Student: The target is a structural protein from an unclassified Caudoviricetes virus, possibly just one domain of it.

Target sequence: MKRIATTNKNNIWYDYLIFKVGDAISHLSRDWINVSGSNSEPNNSSSDWVSTSQNSSSLKETIAATEDQTVIELTTDPDSVEVFINQAYQIEEIDYTYLDGTITMTNTLYEGDIINVRKF

Starting nanobody: EVQLVESGGGLVQAGGSLRLFCAASGFISSDNNAAWLRQAPGKRREWVALIFSDGTIRYADSVKDRFTISRDNAKNTVSLQMNSLKPEDTAIYFCARRDDYRRTLWGQGTQVTVSS

Co-folded model of the target and the binder:
Amino acid sequence: MKRIATTNKNNIWYDYLIFKVGDAISHLSRDWINVSGSNSEPNNSSSDWVSTSQNSSSLKETIAATEDQTVIELTTDPDSVEVFINQAYQIEEIDYTYLDGTITMTNTLYEGDIINVRKF
Amino acid sequence: EVQLVESGGGLVQAGGSLRLFCAASGFISSDNNAAWLRQAPGKRREWVALIFSDGTIRYADSVKDRFTISRDNAKNTVSLQMNSLKPEDTAIYFCARRDDYRRTLWGQGTQVTVSS
């Protein structure tokens, strides 16, 4: 059974939805407007969607580190990030690197360190 | 606790030069990583020059060939020579240095203003 996107009160993308031109959806930390009437996955490569803005509820992650952790997998794939460990600003290329939703710390974290990520 | 103090900022005409200095108030190993970052009004903080413990240096594309980071181990200072300054270089400039406990120390910043 297919649901028409205009009845999706939560604005959450699912692959089974049917869209028309002008319908809006939230996906991958962004809001998208349908421009084709077709339903590919909303992303920067899709010809079916154009992005309008990031939504604020998905612009941040807070993660408690485990002992000896170096890799942090985000739930989304932002274009860029700002990283804080225990509220301390981290310098990209010195303290971490970022690629495709993955933050790799230069040094291991301790259990209980609080990782705050701002997404852009 | 060791503090960093930036100096050398000020107002300069486009095309001019400034040299920023970063001094430490106490002991920091001279071979730790150091960086200069900047933040313009309404913009995110961005690194502009990095110097790694092994002496490797990296510059942001926007300042490459105009800025030079250097380290004086005898004086335990880090500096940034800024040439051919443009109005878009206007920002607060911050020095950051890694301490021996894997923490990054920050200064309070020094204002650089480039008028057209």

Tutor: All the structures and binding effects here are computed predictions, not measurements.

Student: Numbering sequentially along the nanobody, is Leu50→Tyr with Arg102→Trp a gain, a loss or no change?

Tutor: A large predicted loss. In the starting design, Leu50 in CDR2 rests against the target's Glu93 and Ile94. Arg102 in CDR3 touches the target's Asn107 and hydrogen-bonds to Tyr110 and the Thr108 backbone. The mutant has no reliable bound model; either bulky ring might disturb the fit.

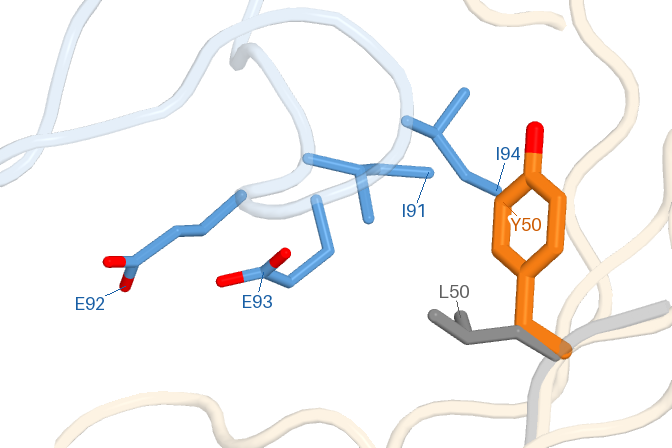
Leu50→Tyr overlaid on the earlier pose near target Ile91, Glu93 and Ile94, with the old side chain gray, the new one orange and the target blue. In every panel, a dashed line is a polar contact in that particular model; a bond that most other predictions lack is treated as absent in the text.

Student: Would Arg58→Glu with Arg98→Tyr help or hurt?

Tutor: Hurt badly, by prediction. Arg58 in CDR2 forms a salt bridge with the target's Glu93, and Arg98 in CDR3 with its Asp95. Both positive charges disappear, and glutamate could repel Glu93. No convincing complex emerges.

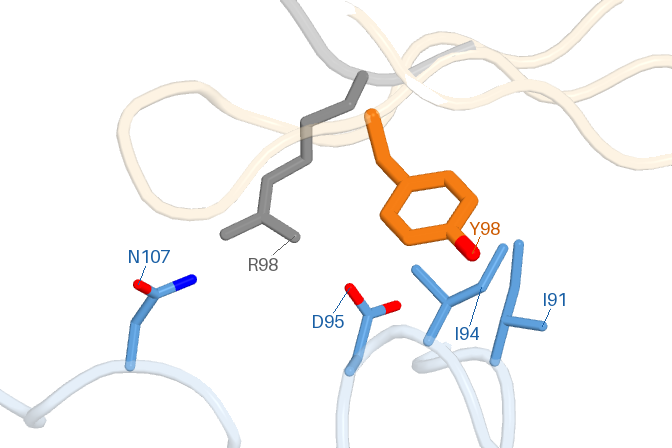
Arg98→Tyr overlaid on the earlier pose near target Ile94 and Asp95.

Student: Estimate whether Asn33→Thr with Arg58→Gly improves, impairs or maintains binding.

Tutor: It likely impairs it severely. Asn33 in CDR1 lies against the target's Ile94, where branched threonine may fit differently, and glycine cannot replace the salt bridge to Glu93. The mutant's placement is uncertain.

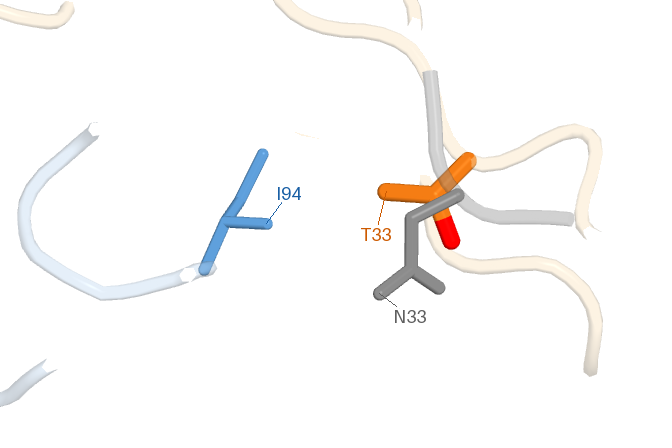
Asn33→Thr beside target Ile94.

Student: Gain, loss or no change from Ile57→Thr?

Tutor: A predicted loss. Neither side chain at this CDR2 position keeps steady contact with the target, and the binder's Arg98 even adds packing against target Asp95. The contacts don't explain the drop.

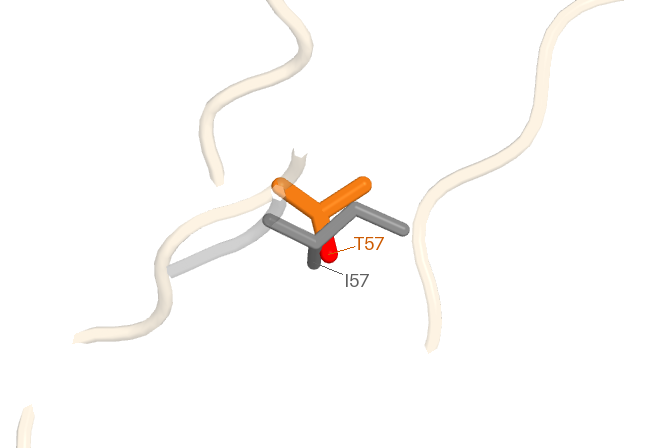
Ile57→Thr, with no target residue close enough to show.

Student: Would Ala35→Tyr with Phe52→Leu help or hurt?

Tutor: It is predicted to hurt greatly. Ala35 in CDR1 just grazes the target's Ile91 and Ile94, while Phe52 in CDR2 covers Glu93 and Ile94. With no dependable model of the mutant, crowding by tyrosine and loss of the flat phenylalanine ring are both possible causes.

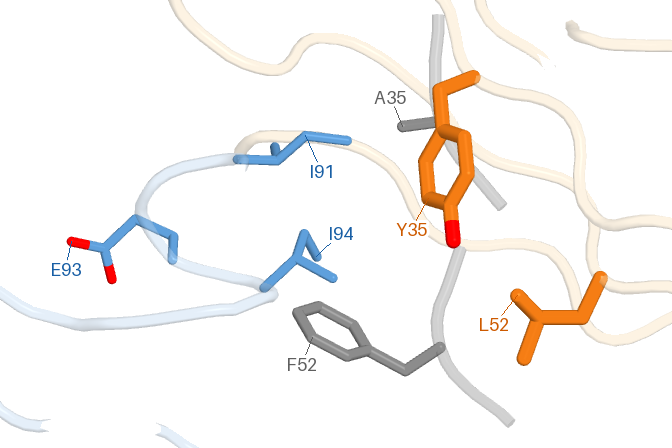
Ala35→Tyr and Phe52→Leu near target Ile91, Glu93 and Ile94.

Student: What is your estimate for Phe52→Trp with Arg98→Leu?

Tutor: Binding is likely maintained, and the starting design remains the running best. Trp52 packs against the target's Glu93 and Ile94 as phenylalanine does, while Leu98 gives up the Asp95 salt bridge and finds no steady partner. Either that bridge is dispensable here or the larger ring compensates.

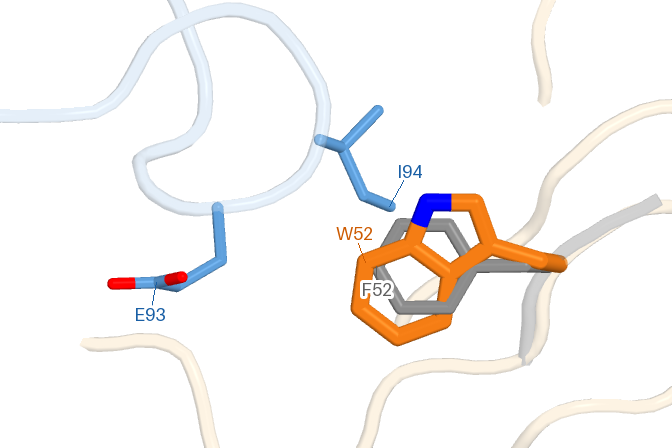
Phe52→Trp near target Glu93 and Ile94, with the old binder overlaid on the new pose.

Student: Gain, loss or no change from Leu50→Ile with Arg102→His?

Tutor: A steep computed loss, with no trustworthy pose. Isoleucine stays hydrophobic but branches nearer the backbone, which may spoil the fit against the target's Glu93 and Ile94. Histidine may be too short for arginine's hydrogen bonds to target Thr108 and Tyr110.

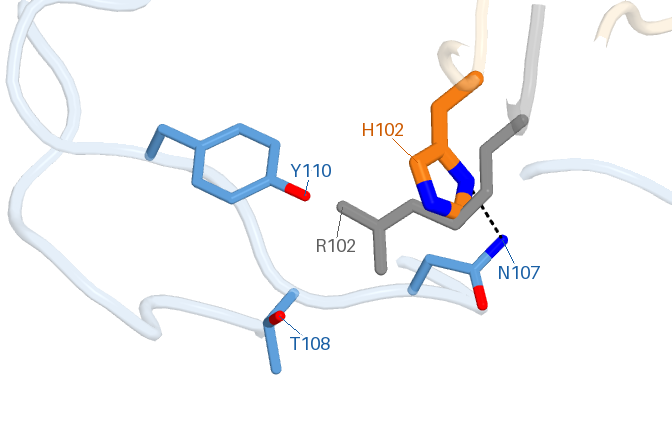
Arg102→His near target Asn107, Thr108 and Tyr110.

Student: Would Ser53→Pro with Arg98→Lys help or hurt?

Tutor: Hurt considerably, in the prediction, which leaves the binding position unresolved. Lysine keeps the charge that pairs with the target's Asp95. Ser53 has no lasting target contact, but proline could distort CDR2 beside the binder's Phe52. This pair cannot separate the two effects.

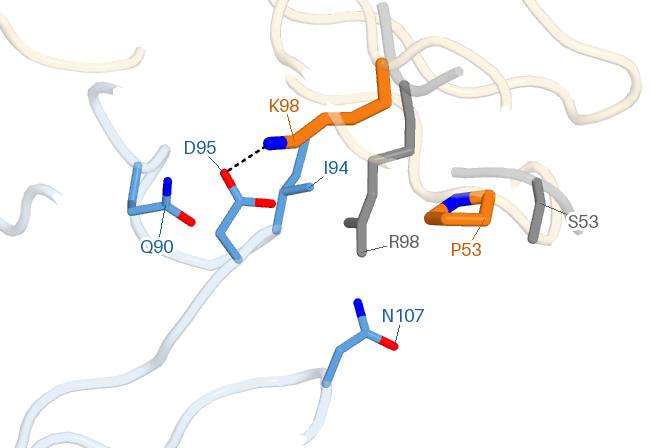
Arg98→Lys and Ser53→Pro, with target Gln90, Ile94, Asp95 and Asn107.

Student: Does Leu50→Asn with Thr104→Tyr improve, impair or maintain binding?

Tutor: It likely impairs it sharply. Asparagine puts a polar amide where leucine meets the target's Glu93 and hydrophobic Ile94. Thr104 in CDR3 only brushes target Ile91 and Asp95, and tyrosine may not fit there. No reliable complex is available to check either idea.

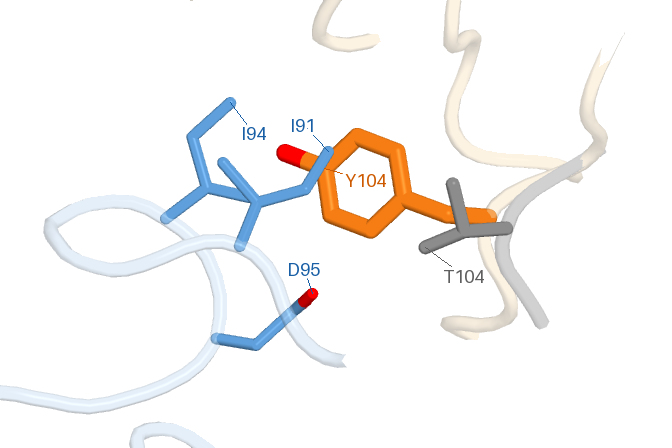
Thr104→Tyr overlaid on the earlier pose near target Ile91, Ile94 and Asp95.

Student: Gain, loss or no change from Ile28→Leu with Arg58→Lys?

Tutor: A predicted gain, and this mutant becomes the running best. Lys58 preserves the salt bridge to the target's Glu93, so either positive side chain can serve. Position 28 in CDR1 has no steady target contact before or after. The contacts don't reveal which mutation helps, and both carry forward.

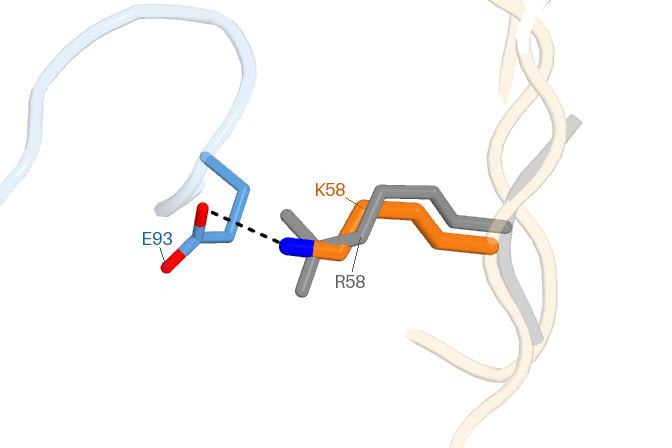
Arg58→Lys beside target Glu93.

Student: Would Phe52→Tyr with Arg98→Lys help or hurt?

Tutor: Help, by prediction, so both join the running best. Tyr52 keeps the packing on the target's Glu93 and Ile94 and adds a hydrogen bond to the Glu93 backbone. Lys98 retains the Asp95 salt bridge and now packs against Ile94 and Asp95. The binder's Tyr101 also reaches target Ile85 and Leu109, and its backbone hydrogen-bonds to Gln90. Neither mutation can claim the gain alone, but lysine's fit here suggests that Pro53 was the trouble in the earlier pairing.

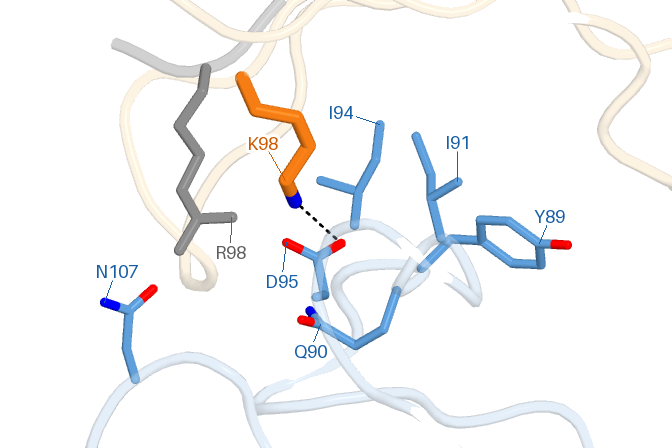
Arg98→Lys among target residues including Ile91, Ile94 and Asp95.

Student: Estimate the effect of Leu50→Tyr with Lys98→Gly.

Tutor: It likely impairs binding heavily, and no credible pose remains. Tyrosine again may crowd leucine's place against the target's Glu93 and Ile94. Glycine removes lysine's packing and its salt bridge to Asp95, and could loosen CDR3.

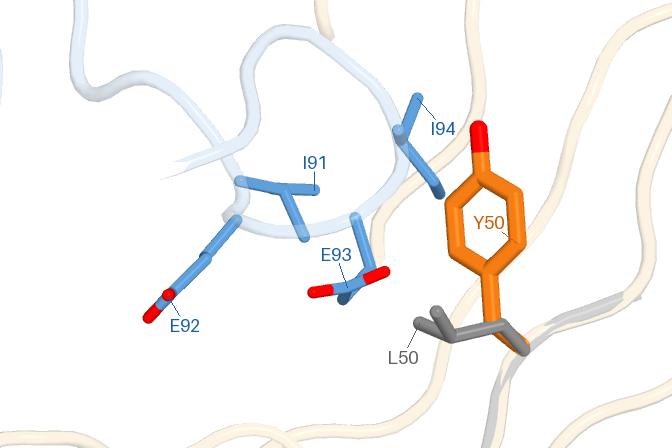
Leu50→Tyr overlaid on the earlier pose near target Ile91, Glu92, Glu93 and Ile94.

Student: Gain, loss or no change from Asp31→Asn?

Tutor: A computed gain, and Asn31 enters the running best. Neither residue at this CDR1 position steadily touches the target. Elsewhere, the binder's Arg102 regains packing on target Asn107, while Lys98 loses its packing on Asp95 and Tyr101 lets go of Ile85 and Gln90. Those shifts offer no clear explanation. Removing a negative charge might suit this acidic surface, but that is an inference.

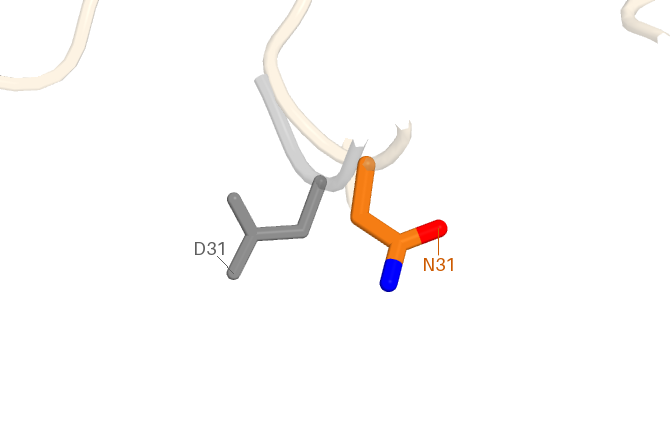
Asp31→Asn, with the old binder overlaid on the new pose and no target residue close enough to show.

Student: Would Leu50→Phe with Thr104→Asn help or hurt?

Tutor: It is expected to hurt a great deal, and the mutant cannot be placed with confidence. Phenylalanine is hydrophobic but may be too broad for leucine's spot against the target's Glu93 and Ile94. Asparagine also alters the light contact with Ile91 and Asp95, so the blame is unsettled.

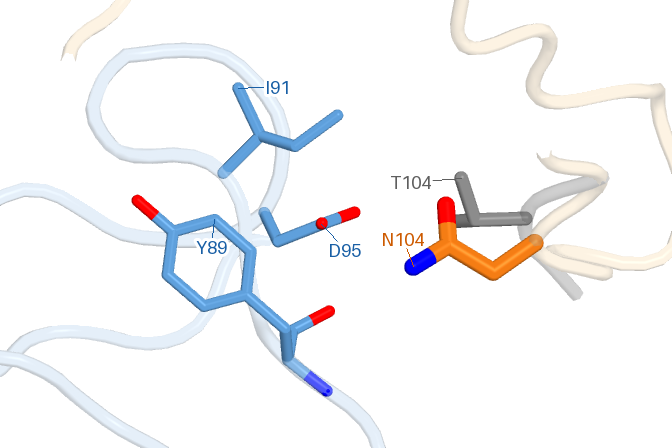
Thr104→Asn overlaid on the earlier pose near target Tyr89, Ile91 and Asp95.

Student: Does Tyr52→Lys with Lys58→Tyr improve, impair or maintain binding?

Tutor: It likely impairs it markedly. Tyr52 packs on the target's Glu93 and hydrogen-bonds to its backbone, while Lys58 pairs with its charge. Swapping them leaves no dependable complex, suggesting that the placement of ring and charge matters.

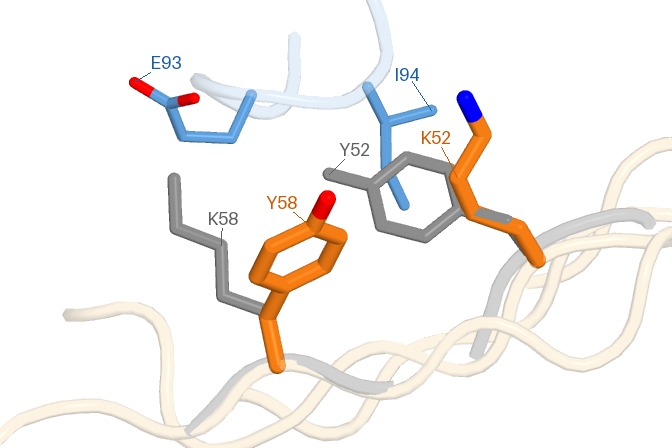
Tyr52→Lys and Lys58→Tyr overlaid on the earlier pose near target Glu93 and Ile94.

Student: Gain, loss or no change from Ala35→Met with Lys58→His?

Tutor: A large predicted loss, with the pose in doubt. Methionine adds bulk where alanine skims the target's Ile94. Histidine is shorter than lysine and usually neutral, so it is probably a poor partner for target Glu93.

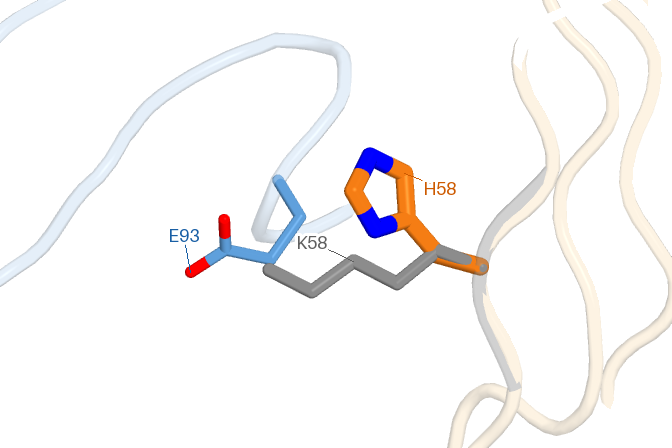
Lys58→His overlaid on the earlier pose beside target Glu93.

Student: Would Arg102→Lys with Thr104→His help or hurt?

Tutor: Hurt substantially, the prediction says. Lys102 still touches the target's Asn107, and His104 packs on Ile91 and Asp95, hydrogen-bonding to the latter. The binder's Arg44 gains a hydrogen bond to the target's Val81 backbone, while Lys98 loses its packing on Ile94. Perhaps histidine crowds Lys98, but the contacts hardly explain so large a drop. Added contacts need not mean a better design.

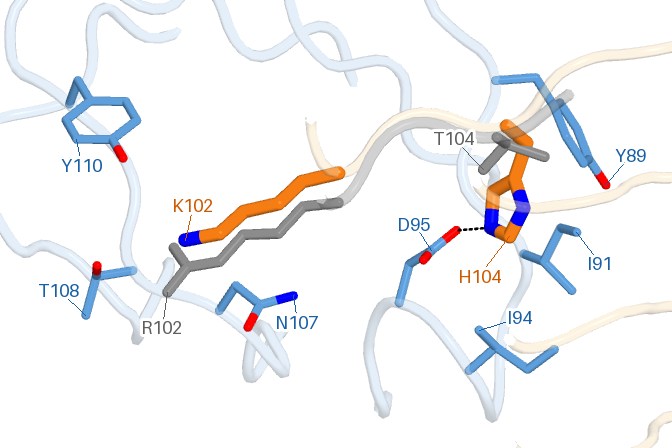
Thr104→His and Arg102→Lys near target Ile91, Asp95 and Asn107.

Student: What do you estimate for Lys98→Pro?

Tutor: It likely impairs binding severely. Proline still touches the target's Ile94, and the binder's Arg102 picks up packing on target Tyr110, but the Asp95 salt bridge is gone. Since the mutant carrying Leu98 and Trp52 holds level without that bridge, proline's constraint on the CDR3 backbone may also matter.

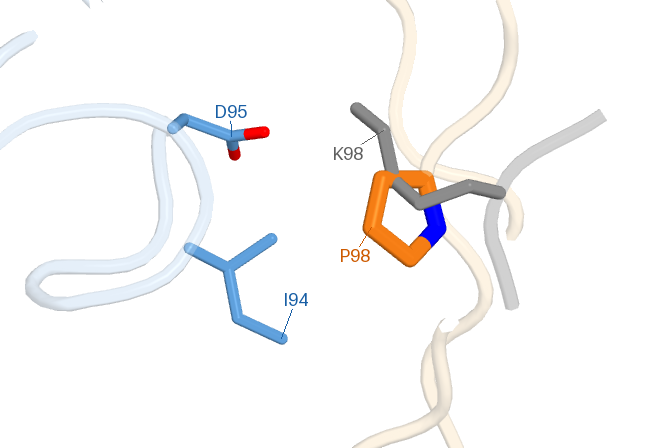
Lys98→Pro beside target Ile94 and Asp95.

Student: Gain, loss or no change from Ala34→Gly with Arg102→Tyr?

Tutor: A heavy predicted loss. Gly34 in CDR1 grazes the target's Ile94 just as alanine does, but Tyr102 loses arginine's contact with Asn107 and finds no steady replacement. The pose shifts, and the binder's Arg44 gains a hydrogen bond to the target's Val81 backbone. The lost contact or a more flexible CDR1 could be responsible.

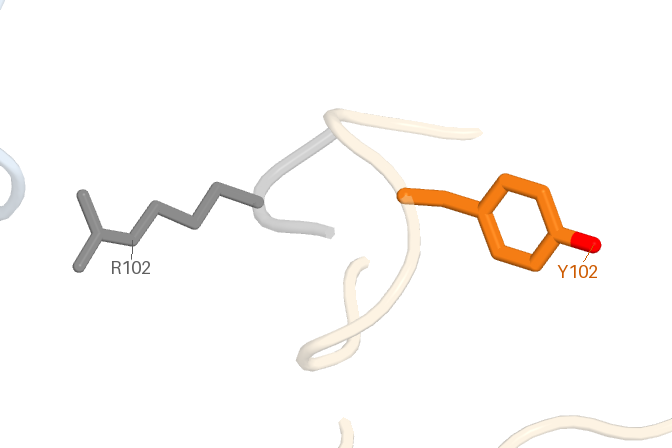
Arg102→Tyr, with the old binder overlaid on the new pose and no target residue close enough to show.

Student: Which design comes out best overall?

Tutor: The one carrying Ile28→Leu, Asp31→Asn, Phe52→Tyr, Arg58→Lys and Arg98→Lys. Its predicted binding is far better than the starting design's, and its interface is modelled with confidence.

Final sequence: EVQLVESGGGLVQAGGSLRLFCAASGFLSSNNNAAWLRQAPGKRREWVALIYSDGTIKYADSVKDRFTISRDNAKNTVSLQMNSLKPEDTAIYFCARKDDYRRTLWGQGTQVTVSS

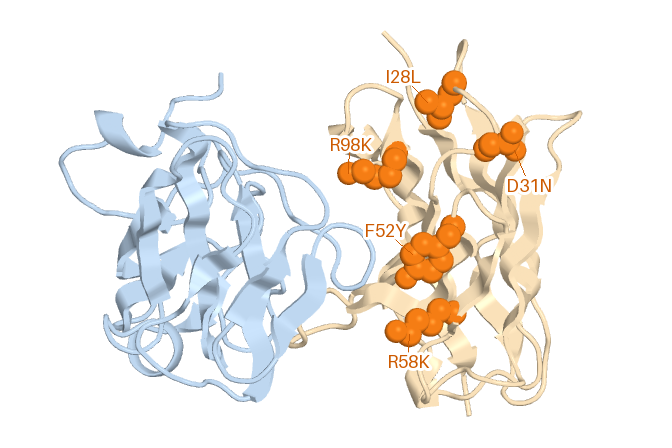
The final complex, with the target pale blue, the binder pale orange and the side chains that differ from the start as orange spheres.

Student: What does this target want from a binder?

Tutor: The predictions favor a close fit to the target's loop from Tyr89 to Asp95, with positive charges facing its acids: binder Lys58 at Glu93 and Lys98 at Asp95. They favor an aromatic ring at binder position 52, with tyrosine also bonding to the Glu93 backbone. Binder Leu50 and Asn33 rest against target Ile94, and Arg102 against Asn107.

The binder's framework, which no mutant alters, supplies the rest. Leu37 and Trp106 cover target Ile91, Trp106 and Arg45 meet Tyr89, and Trp47 lies against Glu92 and Glu93. Arg44 forms a salt bridge with target Glu82, hydrogen-bonds to Ser80 and packs on Phe120.

The predictions disfavor replacing the binder's Leu50 or Arg102, removing the positive charge at 58, enlarging Ala35 or Thr104, and putting proline at 53 or 98. Apart from Pro98, those warnings all come from paired mutations, so they are tentative. Positions outside the interface count too: the predictions favor Asn31 over aspartate and Ile57 over threonine, though neither steadily touches the target.